The target is a bacterial ASCH domain-containing protein.

Target sequence: MKKYPAISIVSPNGENIARGIKTIEVRSWKPTIDLNTDLVIVENEIFLRGLGQTDPNARAVAIVKIRNIREFTEDDIQAACASYWQEGYYSWELYDIRPLSTKPKVMAKRGIYEVSI

Starting nanobody, numbered sequentially along the chain: EVQLAESGGGLVEPGGSLRLSCAASGRTDSIAAMGWGRQAPGKQRELVATISNGGSTIYVDSVKGRFTISRDNAKNTVYLQMNSLKPEDTAVYYCNANLRDPDDPNAISWGQGTQVTVSS

This is the structural model for those sequences.
């Protein structure tokens, strides 16, 4: 059992990362973890809008690394699997994408948190 | 919150057409985009088509030229016109709404789904 930083992504975009379709994650904030560090992608079914909300039925679907963080642009929409573009977001360029076939169950939380898998 | 009500699913022969509708209600002022996803038996849900409030559309490659998404902003309703249907299009089709969120632009809410079956 090993501890990793994790981030939650609403279905189906976690699986899209695992499959290599989504290579950019988009947030209004920069990650607090170092670049080139293992990050677990947790896919949850419901968007966690409120502070402290969790989803106990989420699954870890991939481990990735972040190569670069830059401004989100309209050219990024397809790689991000995004529905729209808006100023004020950052693109997190993902690489070293390793799907997790066992998809262990985890509790999804907001922000970056720790999981043991 | 936002409630999504899909309709228009059914059984159709290959080459036929269906039109799906999805009406949003509740706190609809936060919606930035609406769209459709689908899930075939034994497969993962995939995004199919999305239309933003500004009218920009995105389609998955397998439906380009056959499916058209449109919207009626006054009714907070989106439509999916599905032409030249193939057996591979058989799936439960889910409406989605992407709600504006200050932290995450993928704040997606999903509807309950409507079955589309393309079969002889």
């Amino acid at each position: 059992m090993k501890k990793y930083p994790a981030i939650s992504i609403v279905s189906p975009n976690g699986e899209n990362i695992a499959r290599g379709i989504k290579t950019i994650e988009v947030r209004s904030w920069k990650p607090t973890i170092d670049l080139n560090t293992d990050l677990v992608i947790v896919e949850n079914e419901i968007f966690l809008r409120g502070l402290g909300q969790t989803d106990p039925n989420a699954r870890a679907v991939a481990i990735v690394k972040i190569r670069n963080i830059r401004e989100f642009t309209e050219d990024d929409i397809q790689a991000a699997c995004a529905s729209y573009w808006q100023e004020g977001y950052y693109s997190w360029e993902l690489y070293d994408i390793r799907p997790l076939s066992t998809k262990p169950k985890v509790m999804a939380k907001r922000g970056i948190y720790e999981v043991s898998i | 919150e936002v409630q999504l009500a899909e309709s228009g699913g059914g059984l159709v022969e290959p080459g036929g057409s269906l039109r799906l509708s999805c009406a949003a209600s509740g706190r609809t002022d936060s919606i930035a985009a609406m769209g459709w996803g689908r899930q075939a038996p034994g497969k993962q849900r995939e995004l199919v088509a999305t239309i933003s409030n500004g009218g920009s559309t995105i389609y998955v490659d397998s439906v380009k030229g056959r499916f058209t998404i449109s919207r009626d902003n006054a009714k907070n309703t989106v439509y999916l016109q599905m032409n030249s249907l193939k057996p591979e299009d058989t799936a439960v089709y889910y409406c989605n709404a992407n709600l504006r969120d200050p932290d995450d632009p993928n704040a997606i809410s999903w509807g309950q789904g409507t079955q589309v079956t393309v079969s002889s």

All structures and binding effects described here are computed; none are measured.

## Step 1: I58E and D104N

The nanobody's I58, in CDR2, only grazes the target. Its D104, in CDR3, rests against target R27 and F47 and forms a salt bridge with R27, but also lies near the negatively charged target E25. Of the starting design and the I58E/D104N variant, the better predicted binder is the variant, which becomes the working design.

E58 makes no lasting contact. N104 keeps the packing while shedding the charge, and relief from repulsion by E25 may outweigh the lost salt bridge, though neither mutation is tested alone. Binder D101 and N106 gain hydrogen bonds to target Y84 and A80, while binder A33, T50 and L99 lose packing contacts.

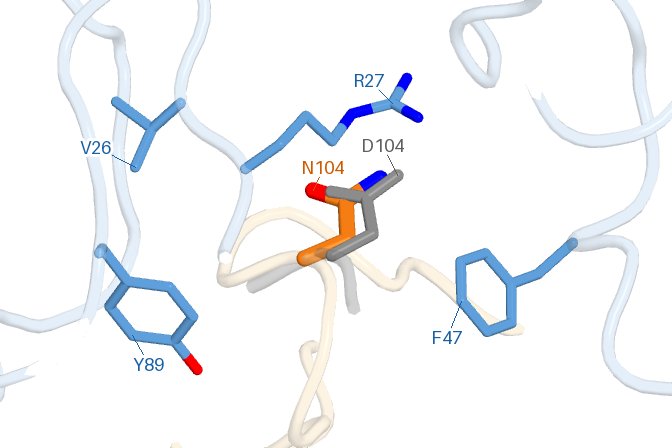
D104N beside target V26, R27, F47 and Y89, with the old side chain gray, the new one orange and the target blue. Dashes in these pictures mark polar contacts in a single prediction; some don't hold up in repeat predictions, and the text doesn't count them.

## Step 2: L99W and D103V

In CDR3, L99 brushes target R49 and Y84, and D103 hydrogen-bonds to target S28 through both backbone and side chain. With L99W and D103V present, the binder's hold is predicted to loosen greatly.

The variant has no reliable placement on the target. Valine cannot make the side-chain bond and tryptophan adds much bulk, so either could be responsible.

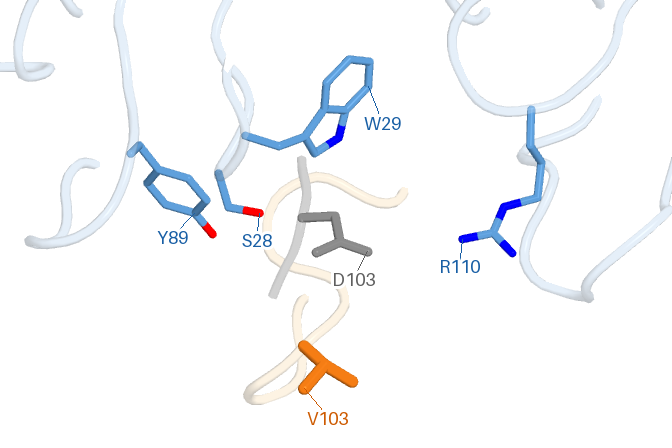
D103V, laid onto the earlier design's pose, near target S28, W29, Y89 and R110.

## Step 3: N98Y and A107S

The binder's N98 hydrogen-bonds to target S83 and lies against it, while A107 contacts target F47. Compared with the working design, the N98Y/A107S variant has much worse computed binding.

No dependable complex emerges. Tyrosine may be too large beside S83, or serine may suit the aromatic ring of F47 less well than alanine does.

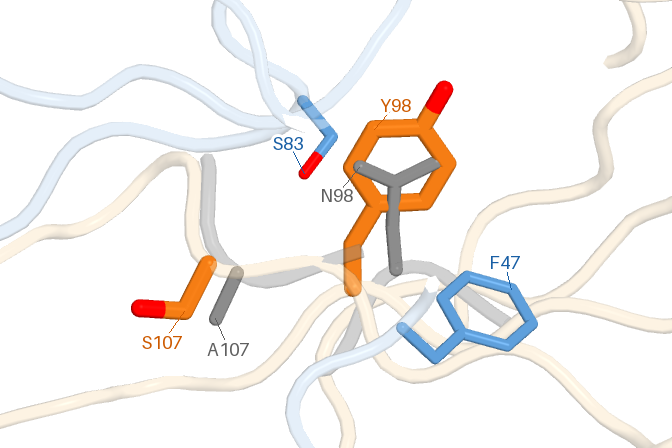
N98Y and A107S with target F47 and S83.

## Step 4: R100M and P105A

The binder's R100 leans on target Y84, and P105 nestles among target V26, Y84 and Y89. As modelled, R100M with P105A is a large loss for binding.

The binding geometry becomes uncertain. Alanine offers this hydrophobic patch less surface than proline, and methionine removes a positive charge, but the two effects cannot be separated.

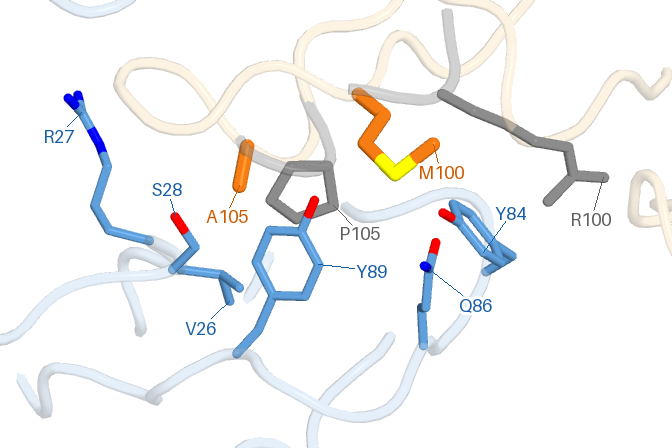
P105A and R100M with target V26, R27, S28, Y84, Q86 and Y89.

## Step 5: D103P

D103P changes only the binder residue that pairs backbone to backbone with target S28. Of the two designs, the working design is predicted to bind far better.

The variant finds no convincing pose. Proline lacks a backbone NH and a polar side chain, and it restricts the loop's shape, any of which could upset the bonds to S28.

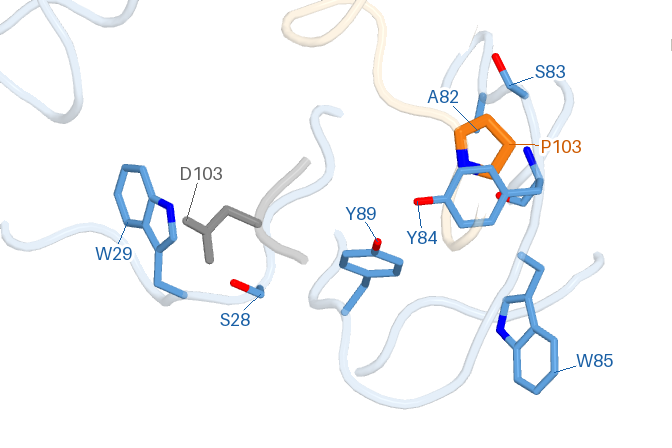
D103P, laid onto the earlier design's pose, with target S28, W29, A82, S83, Y84, W85 and Y89.

## Step 6: N98M and D101M

The binder's N98 bonds to target S83. D101 touches target F47, forms a salt bridge with R49 and uses its backbone to hydrogen-bond to Y84 and Y89. With N98M and D101M, the hold on the target is expected to weaken sharply.

The model cannot place this variant with confidence. Both short polar side chains become longer hydrophobic ones, and methionine cannot pair with R49, but the cost of each mutation is unknown.

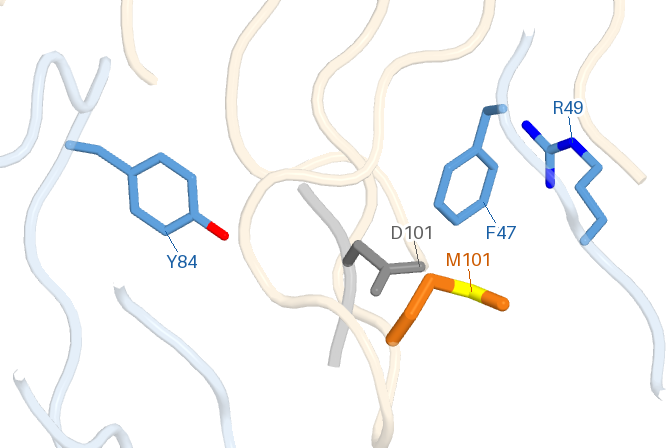
D101M near target F47, R49 and Y84.

## Step 7: N98D and N106V

Alongside the binder's N98 at target S83, N106 hydrogen-bonds to the backbone of target A80, C81 and S83. Set against the working design, the N98D/N106V variant is predicted to bind much worse.

Its position on the target is unresolved. Valine has no side-chain group to offer those backbone atoms, and aspartate replaces a hydrogen-bond donor with a charge. Either change could explain the result.

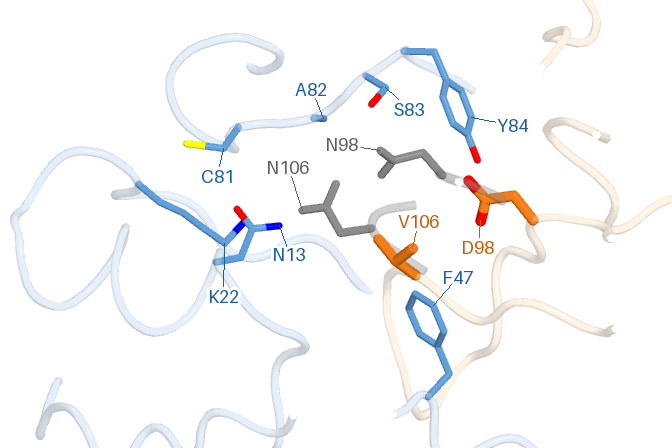
N106V and N98D with target N13, K22, F47, C81, A82, S83 and Y84.

## Step 8: N104G and I108V

The binder's N104 lies against target R27 and F47, while I108 lightly contacts target V10, S11, N13 and F47. In the prediction, N104G with I108V is a heavy loss for binding.

No trustworthy pose results. Glycine removes a packing side chain and may make CDR3 more flexible, but the pair does not show whether it is to blame.

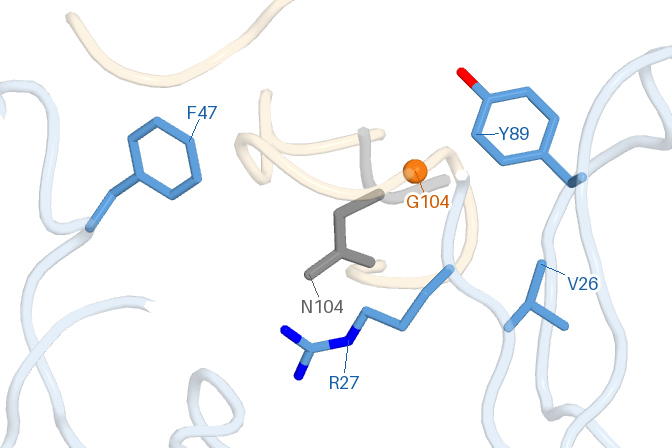
N104G with target V26, R27, F47 and Y89.

## Step 9: I108V

Alone, I108V trims one carbon from the binder side chain that skims target V10, S11, N13 and F47. Between this variant and the working design, the prediction strongly favors the working design.

Again there is no reliable complex, and such light contacts do not explain why. Since I108V is enough to cause a large drop, the previous step says little about N104G.

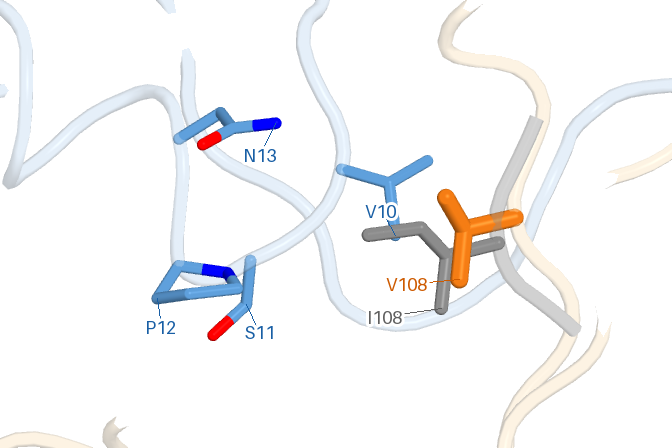
I108V near target V10, S11, P12 and N13.

## Step 10: P105V

P105V alters the CDR3 residue seated against target V26, Y84 and Y89. With it present, the binder's hold is predicted to tighten, and the mutation joins the working design.

V105 keeps those neighbors and also reaches target F72 and A82. Its branched side chain probably fills the hydrophobic patch more fully than proline does. This fits the poor result of the variant carrying the smaller alanine, although that one also had R100M.

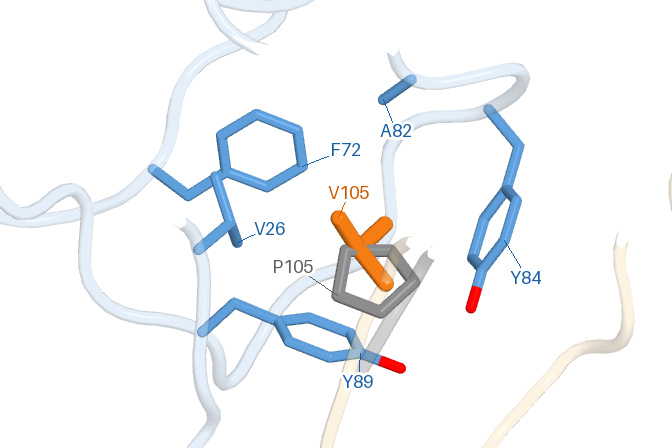
P105V among target V26, F72, A82, Y84 and Y89.

## Step 11: G54D

G54, in the binder's CDR2, has no persistent contact with the target. Compared with the working design, the G54D variant has about the same computed binding, and it is not kept.

D54 also stays clear of the target, so its charge presumably has little to act on.

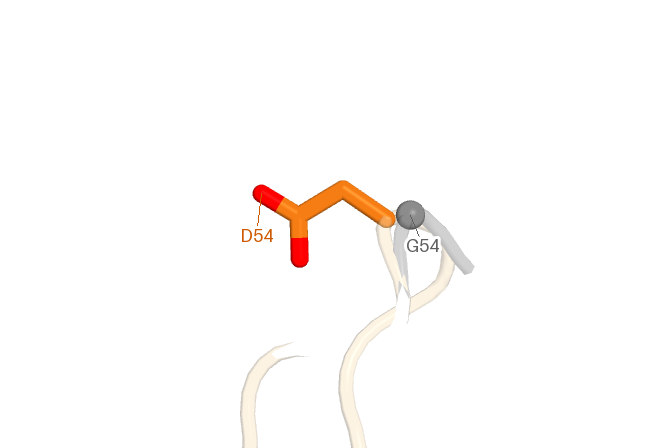
G54D, with no target residue close enough to be drawn.

## Step 12: R27K and A32L

In CDR1, the binder's own R27 makes no stable target contact, and A32 touches target Y84. As modelled, R27K with A32L is a major loss for binding.

K27 stays out of contact and L32 still meets Y84. Binder V105 even gains a backbone hydrogen bond with target S83, and I108 settles against target V10. These contacts do not account for the drop, though leucine may be too bulky here.

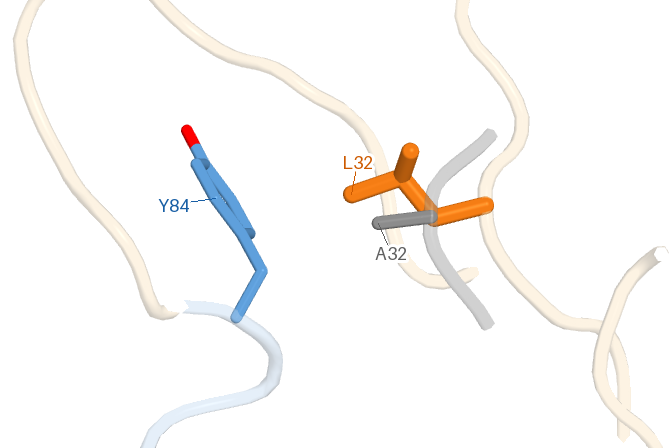
A32L beside target Y84.

## Step 13: D103H

In the working design, D103 bonds to target S28 and also forms a salt bridge with target R110. Of this design and the D103H variant, the better predicted binder is the working design, by a wide margin.

The variant has no well-defined pose. Histidine gives up the charge that complements R110, and its ring may sit poorly beside S28, but neither cause is established.

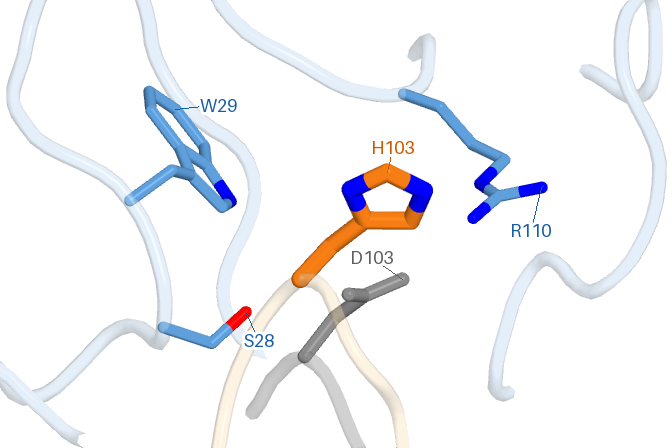
D103H with target S28, W29 and R110.

## Step 14: N98F

N98F on its own replaces the binder amide that hydrogen-bonds to target S83. With this mutation, the binder's hold is expected to slacken considerably.

F98 still touches S83 but cannot make that bond. Binder N106 also changes partners, leaving target A80 for K22 and the C81 backbone. A large hydrophobic ring seems ill suited to this spot. The earlier variants with tyrosine, methionine or aspartate here also fared badly, though each carried a second mutation.

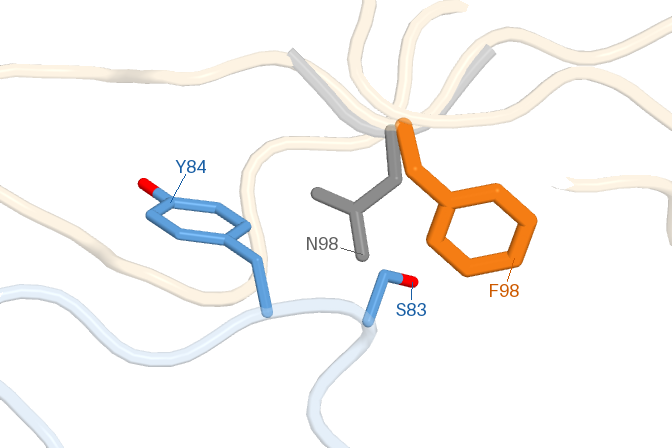
N98F next to target S83 and Y84.

## Step 15: D103Y and N104M

The binder's D103 engages target S28 and R110, and N104 rests on target R27 and F47. Against the working design, the D103Y/N104M variant is predicted to bind about equally, and it is not carried forward.

Y103 keeps the backbone bond with S28 and trades its side-chain bond and salt bridge for packing against target W29. M104 retains both neighbors, while binder V105 loses touch with target F72 and Y89. Aspartate is therefore not indispensable at 103. Aromatic packing or the methionine may compensate in a way that histidine alone does not.

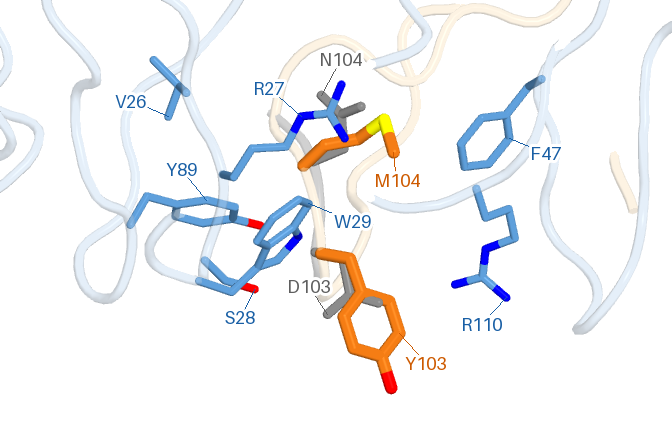
D103Y and N104M with target V26, R27, S28, W29, F47, Y89 and R110.

## Step 16: R27E and A32T

The binder's R27 has no lasting partner on the target, and A32 sits against target Y84. In the prediction, R27E with A32T is a gain for binding, and both enter the working design.

E27 makes no steady contact, while T32 keeps Y84 and adds a hydrogen bond to target S83. Binder N98 loses its own bond to S83, so that bond alone is unlikely to explain the sensitivity of position 98. Binder N106 gains bonds to target K22 and the C81 backbone, and V105 leaves target Y89. Threonine's small size and hydroxyl plausibly suit this site better than leucine, but the charge reversal at binder position 27 may also contribute.

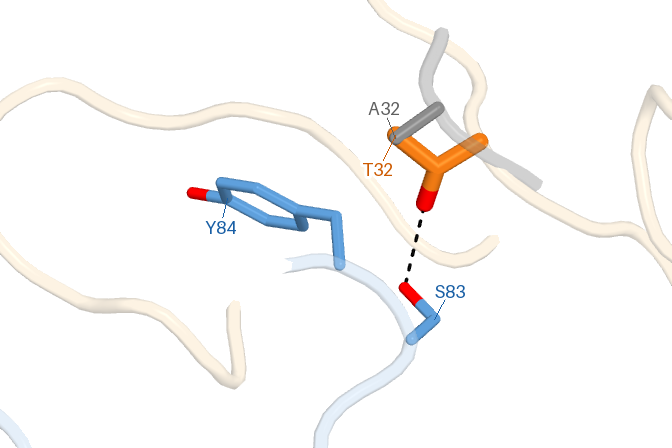
A32T with target S83 and Y84.

## What the predictions favor

The best design carries R27E, A32T, I58E, D104N and P105V. It has a confidently modelled interface and is predicted to bind far better than the starting nanobody.

Final sequence: EVQLAESGGGLVEPGGSLRLSCAASGETDSITAMGWGRQAPGKQRELVATISNGGSTEYVDSVKGRFTISRDNAKNTVYLQMNSLKPEDTAVYYCNANLRDPDNVNAISWGQGTQVTVSS

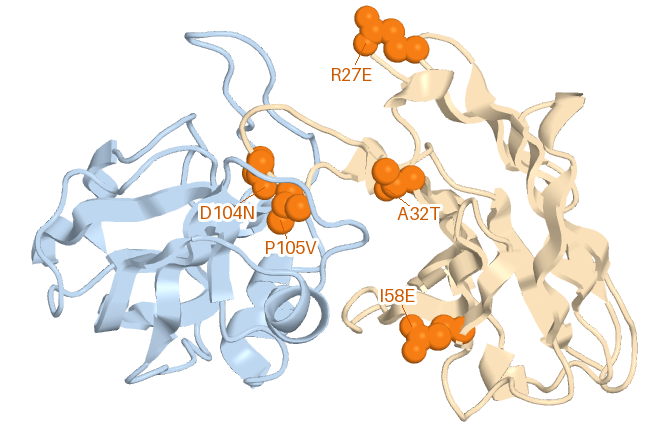
The whole final complex, with the target pale blue, the binder pale orange and the side chains that differ from the start as orange spheres.

CDR3 carries most of the interface, supported by binder T32 and by framework contacts such as L47 with target P12 and W110 with target S11. The clearest preference is for valine at binder position 105, against target V26, F72, A82 and Y84. The predictions also favor a neutral side chain at 104 that can pack near target R27, F47 and E25, and a small polar one at 32 beside target S83, although both lessons come from paired mutations.

At binder position 103, they favor keeping the backbone bond to target S28, with aspartate facing R110; tyrosine against W29 is comparable when accompanied by M104. They support retaining N98 and I108 and, less directly, R100, D101, N106 and A107. They disfavor proline or histidine at 103, a bulky hydrophobic ring at 98, and shortening I108 to valine, however light its contacts look.